# Shaping a minibinder against an ArsR-type helix-turn-helix protein

Our target is an HTH arsR-type domain-containing protein, from a family known for binding DNA and regulating transcription.

Target sequence: MPDPSPEQPLYEIKANLFKALAHPARIRVLEILSTNGEPTAVSELLTATELEPTLLSQHLGVLKRHHVVTGNRTGNAVFYELAHPKISDLLVIARTFLIDTLGAQREQFDAISSLPPVTPR

Our starting minibinder, 67 residues long: GREELMEEVRRLGRRVFARKAAEDYEGYSPEAAEETIADSVDDLVHNFAGDEEYLRYLLREFKEYLQ

Computed backbone of the complex, before any changes:
């Protein structure tokens, strides 16, 4: 398991965390886990994401390597959950940021689009 | 048997997952992540231990990818 070394500066560790999150499938997995709020079976993640099993397993591995999720084998299944509730908070902050910024951009675009066309002479 | 099939899927799967992890983001060290990669492959095989047809499909796909 790769752990950050004591000599590695925090901004590098933080950058690696964001690299681990930087994939639509990994964001979708985290959203599902955050919404469920409890350990979720891989079979449920497969159904919800519609990913091929090997691809989902690879993404879960990336998240697990960076301590974003934990996996546990129970019976003949594997369950995953967020490693820490702060991950859910991070997703909420990102969503709020996007809503605020995309909303402002759309208002700006809508104002421009409502201008009358230039009438040629 | 099934045990031999599962072990072969694990063996090739570790190689496939290591290569794909390196492609996912530059500078990723599969060697530093070896235990996590092996664990992810073991989870995959564990989830499909009762599905011999799918395990054979995985083996075929992994062999093709590694060529």
């Amino acid at each position: 398991m790769p752990d950050p070394s004591p000599e590695q500066p925090l901004y590098e560790i933080k950058a690696n965390l964001f690299k681990a999150l930087a994939h639509p499938a990994r964001i979708r997995v985290l959203e599902i886990l955050s919404t469920n709020g409890e350990p979720t079976a891989v079979s449920e993640l497969l159904t919800a994401t519609e990913l091929e099993p090997t691809l989902l397993s690879q993404h879960l591995g990336v998240l697990k390597r960076h301590h974003v999720v934990t996996g546990n084998r129970t019976g003949n299944a594997v369950f995953y959950e967020l490693a820490h509730p702060k991950i859910s908070d991070l997703l909420v902050i990102a969503r709020t940021f996007l809503i605020d910024t995309l909303g402002a951009q759309r208002e700006q675009f809508d104002a421009i689009s409502s201008l009358p066309p230039v009438t040629p002479r | 048997g099934r045990e031999e099939l599962m072990e072969e899927v694990r063996r090739l799967g570790r190689r496939v997952f290591a290569r794909k992890a390196a492609e996912d983001y530059e500078g990723y060290s599969p060697e530093a992540a070896e235990e996590t990669i092996a664990d992810s492959v073991d989870d995959l095989v564990h989830n499909f231990a009762g599905d011999e047809e799918y395990l054979r499909y995985l083996l075929r796909e992994f062999k093709e990818y590694l060529q």

The site combines a target helix, running from P53 through R65, with a neighboring hairpin that carries R73, V78 and Y80. All the structures and effects we discuss come from computation, not experiment.

## Trial 1: Y25W/E35Y

Introducing Y25W/E35Y into the binder leaves its predicted affinity about the same. On helix 1, tryptophan keeps tyrosine's contact with target V62 and also reaches K19, while position 35, on helix 2, has no lasting partner either way. The starting design remains our parent, the best design so far.

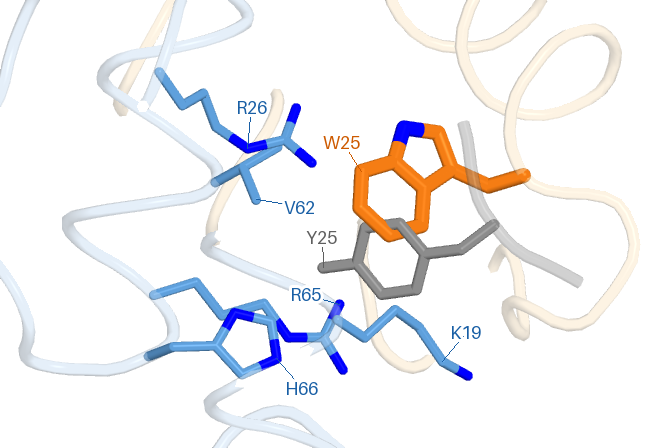
Y25W near target K19, V62 and R65, with the old side chain gray, the new one orange and target residues blue. Dashes in these pictures mark polar contacts in a single prediction; the text follows the consensus of the predictions, so the two can differ.

## Trial 2: F62Y

Given F62Y, the variant is expected to surpass the parent in binding. This helix 3 ring already rests against target T54, and tyrosine adds a hydrogen bond to it. That bond plausibly outweighs binder L44 losing touch with the same threonine. We carry the change forward.

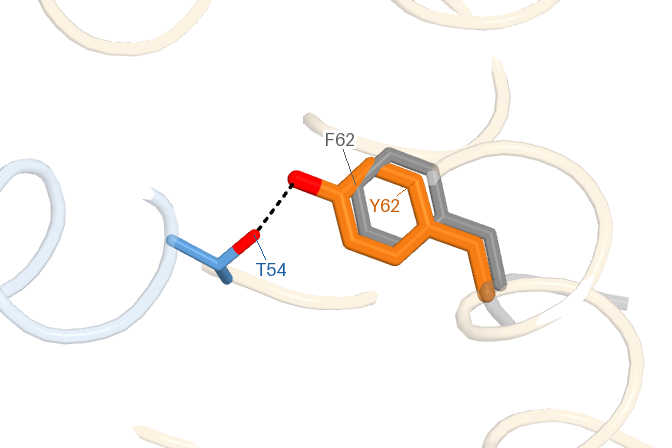
F62Y beside target T54.

## Trial 3: N47A/F48R/L58I

There is reason to expect that N47A/F48R/L58I makes binding much weaker. In the parent, N47 meets target V42, F48 covers target P53, and L58 grazes target T54. The variant cannot be placed reliably. Trading a ring for a charge beside proline may be costly, but we cannot separate the three changes. We keep the parent.

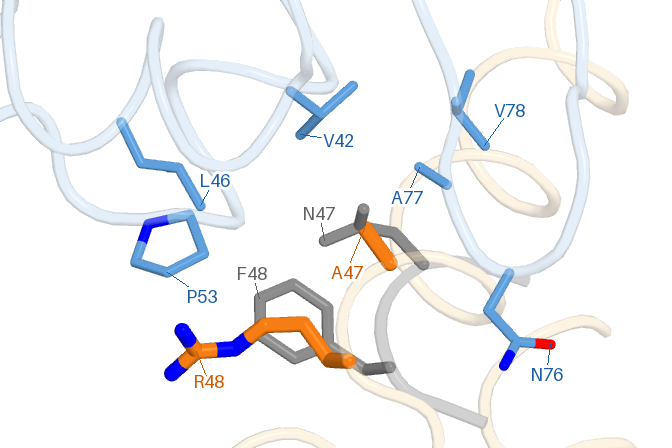
N47A and F48R near target V42, P53 and V78.

## Trial 4: D43S/F48I

With D43S/F48I, affinity will probably fall sharply. Binder D43, on helix 2, forms salt bridges with target K64 and R73 and a hydrogen bond with Y80. Serine lacks that charge, and isoleucine removes the ring over target P53. Either could matter, and the variant yields no trustworthy complex to inspect. Both changes are dropped.

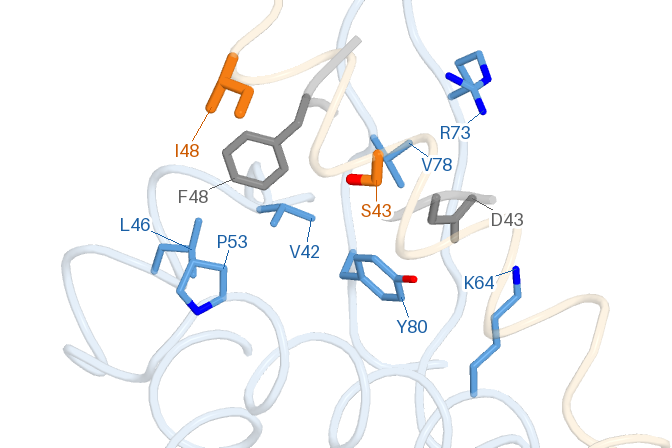
D43S and F48I near target P53, K64, R73 and Y80.

## Trial 5: N47Q

Introducing N47Q is predicted to keep affinity roughly level. At the end of helix 2, asparagine sits against target V42, whereas the longer glutamine only brushes V42, S43 and the hairpin. There seems to be room for either amide. The parent stays.

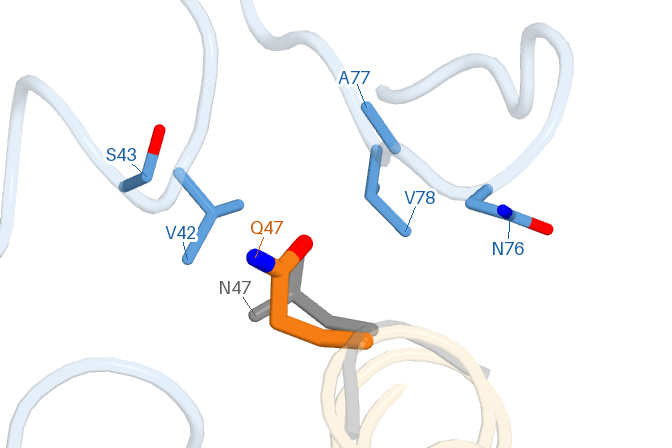
N47Q among target V42, S43 and V78.

## Trial 6: F17L/H46E/Y54F

Given F17L/H46E/Y54F, we expect binding to fall far short of the parent's. Before the changes, binder F17 lies against target S57 and Q58, and binder Y54 against target P53. Binder H46 touches target R73 and V78 and hydrogen-bonds to the G75 backbone. Afterward, no convincing arrangement emerges. Disturbing three patches at once may be too much, and we keep the parent.

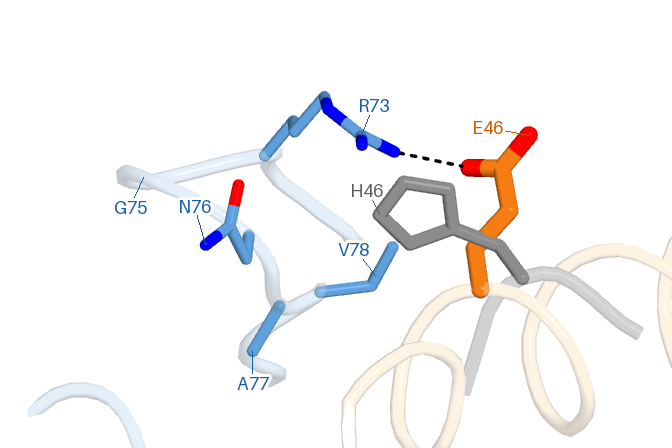
H46E beside target R73, G75 and V78.

## Trial 7: S40A/G50D

There is reason to expect much stronger binding from S40A/G50D. In the middle of helix 2, serine only skims target S57, G61 and K64, while alanine makes a backbone hydrogen bond to S57. Serine had that bond in the starting design, so it probably reflects how the helix sits. In the following loop, D50 hydrogen-bonds to target N76, where glycine had no regular partner.

Helix 1 adjusts too: binder A21 and D24 engage target Q58 as binder K20 lets go. Neither change can take sole credit, and both enter the new parent.

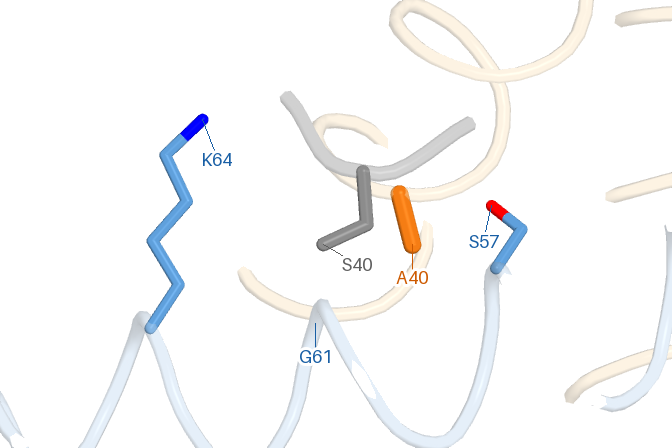
S40A facing target S57, G61 and K64.

## Trial 8: F17N

With F17N, affinity will probably drop steeply. The phenylalanine on helix 1 spans target T54, S57 and Q58, and with asparagine the binder's placement becomes uncertain. Even polar residues offer carbon surfaces for a ring to cover, which a small amide presumably does poorly. We retain F17.

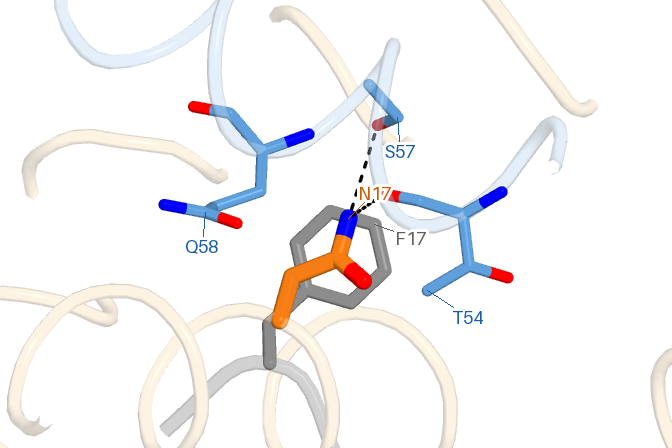
F17N opposite target T54, S57 and Q58.

## Trial 9: N47F

Introducing N47F leaves computed affinity about where it is. The ring keeps contact with target V42 and adds S43 and L46, but gives up asparagine's hydrogen bond to the V78 backbone. Binder D43 and H46 also lose some hairpin contact. Gains and losses appear to cancel, and the parent stands.

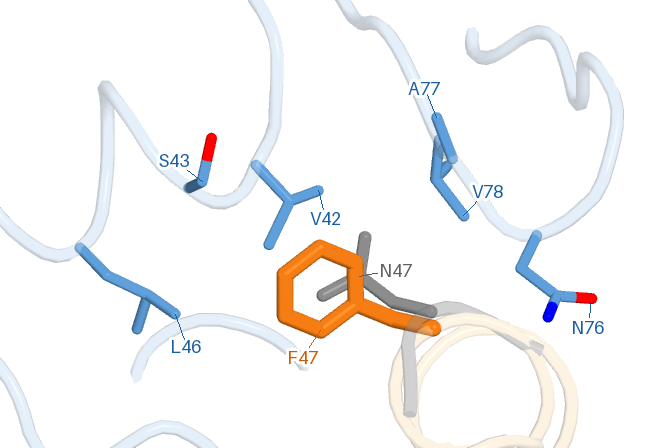
N47F near target V42, S43, L46 and V78.

## Trial 10: Y25H

Given Y25H, the variant is expected to bind far less well than the parent. Tyrosine only grazes target Q58 and V62, and histidine holds no lasting contact, which alone hardly explains the drop. But look at the neighbors: binder A21 and D24 lose their links to target Q58, and D24 its salt bridge to target R26. Perhaps tyrosine helps position this end of helix 1. We keep it.

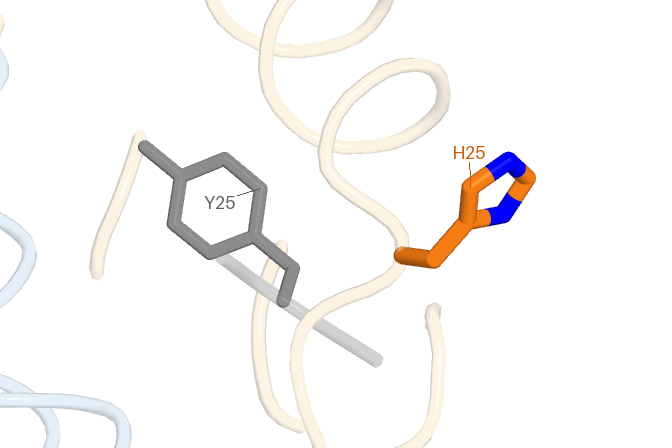
Y25H, with the old binder laid onto the new pose and no target residue close enough to draw.

## Trial 11: F17L/E26L

We have reason to expect that F17L/E26L weakens binding. L17 still meets target T54 and Q58 but misses S57, while loop position 26 just brushes target M1 before and after. Reduced coverage at position 17 is a plausible cause, though not an isolated one. Neither change is kept.

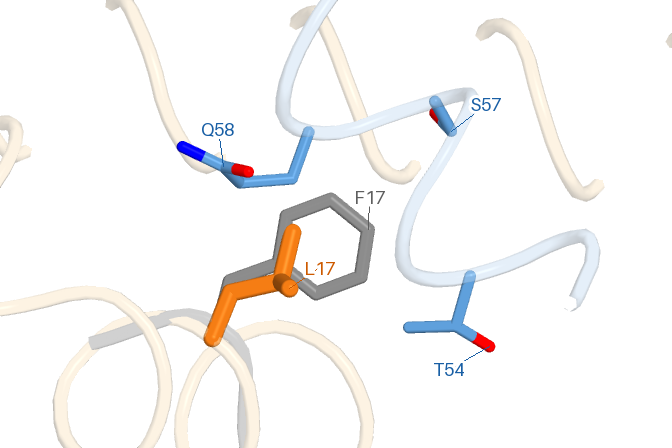
F17L alongside target T54, S57 and Q58.

## Trial 12: A21F/A33K/N47Q

With A21F/A33K/N47Q, affinity will probably increase. On helix 1, A21 reaches only target Q58, while F21 extends across T54 and L55 too. Position 33, on helix 2, stays unengaged, and Q47 preserves asparagine's contacts with target V42 and the V78 backbone. Since N47Q alone was neutral earlier, the new ring is the likeliest contributor, but that is an inference. All three go forward.

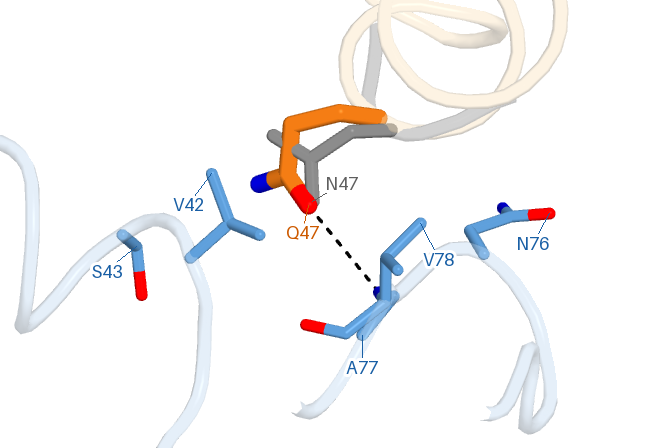
N47Q beside target V42, A77 and V78.

## Trial 13: F21Y/Q47M

Introducing F21Y/Q47M roughly preserves modelled affinity. Tyrosine covers target T54, L55 and Q58 just as phenylalanine does. Methionine keeps target V42 but loses the hydrogen bond to V78, perhaps offset by a new one between binder Y25 and target Q58. The parent is unchanged.

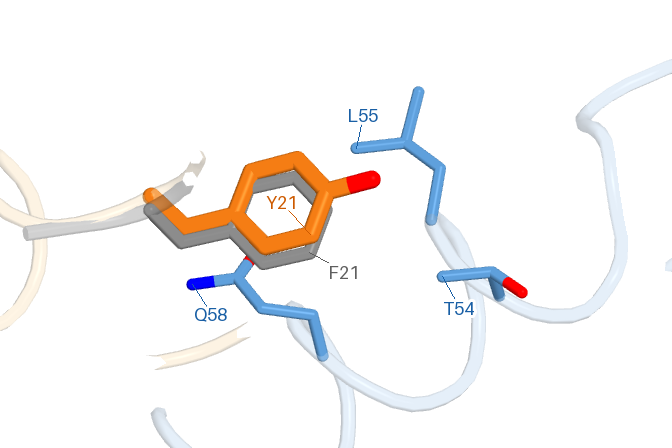
F21Y over target T54, L55 and Q58.

## Trial 14: T36Y/A40H

Given T36Y/A40H, predicted binding falls far below the parent's. Position 36, on helix 2, still leans on target R65, and H40 keeps the backbone bond to target S57 while adding contact with G61. Elsewhere, binder D24 and Y28 trade target R26 and H66 for R65. Extra bulk between closely facing helices may disturb the fit. We discard both changes.

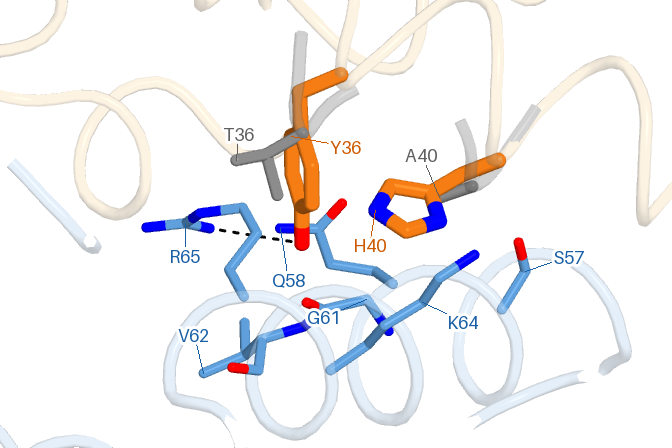
T36Y and A40H facing target S57, G61 and R65.

## Trial 15: Y62F

There is reason to expect that Y62F makes binding neither stronger nor weaker. The hydrogen bond to target T54 disappears and the ring's contact fades, while binder L44 regains T54. This reverses trial 2 without an evident penalty, so the hydroxyl's value may depend on the surrounding design. The contacts do not say why. The parent keeps Y62.

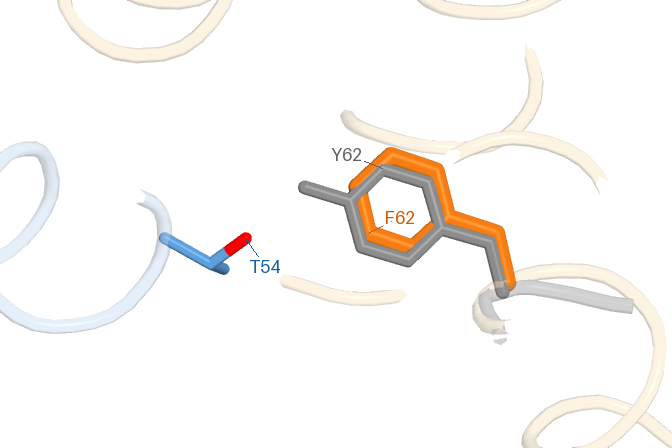
Y62F next to target T54.

## Trial 16: F17L/F21L/Y28E

With F17L/F21L/Y28E, affinity will probably decrease greatly. L17 retains its ring's former partners, but L21 exchanges target L55 and Q58 for S57. In the loop, E28 loses tyrosine's hold on target P2 and H66. The binder shifts, and its E35 salt bridge to target R65 breaks. The three rings may collectively help seat it, and we leave them in place.

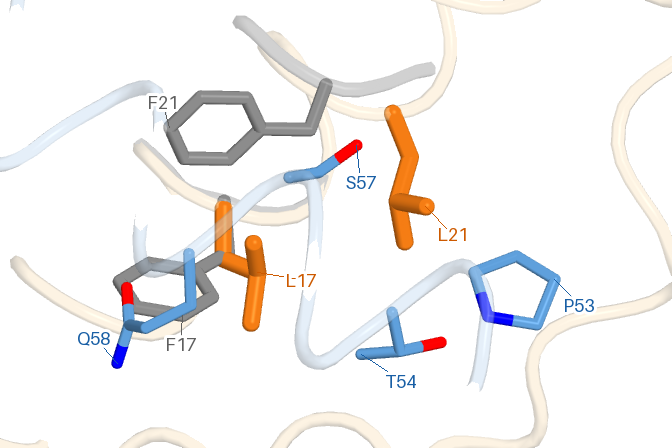
F17L and F21L near target T54, S57 and Q58, with the old binder laid onto the new pose.

## The final design and what this target wants

Our best design comes from trial 12. It carries A21F/A33K/S40A/N47Q/G50D/F62Y and is predicted to bind far better than the start.

Final sequence: GREELMEEVRRLGRRVFARKFAEDYEGYSPEAKEETIADAVDDLVHQFADDEEYLRYLLREYKEYLQ

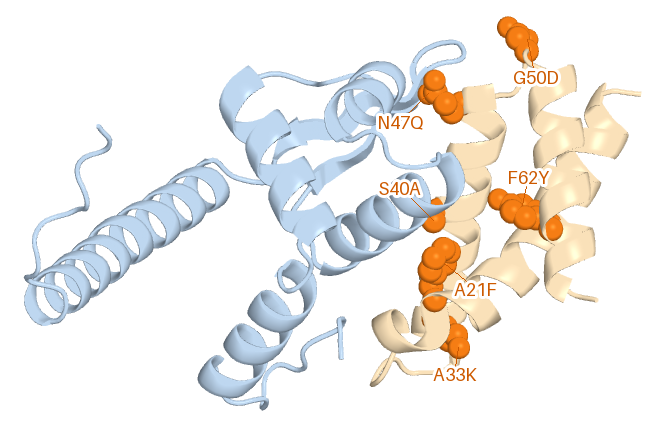
The final complex, with the target pale blue, the binder pale orange and side chains that differ from the start as orange spheres.

So what do the predictions favor? They favor aromatic rings at binder positions 17 and 21, covering the target helix from T54 to Q58, with tyrosine kept at 25. The preferred design also pairs binder acids with target bases: D24 with R26, E35 with R65, D39 with K64, and D43 with K64 and R73. Binder L44, F48 and Y54 surround target P53, binder H46 and D50 hold the hairpin, and binder Y28 meets target H66, though none of these is tested alone.

Binder position 40 seems best kept small, while 47 accepts amides or hydrophobic side chains and 62 ultimately takes tyrosine or phenylalanine. The predictions argue against a small polar residue at 17, histidine at 25, added bulk at 36 and 40 together, and combinations that strip away the binder's interface rings or the charge of D43.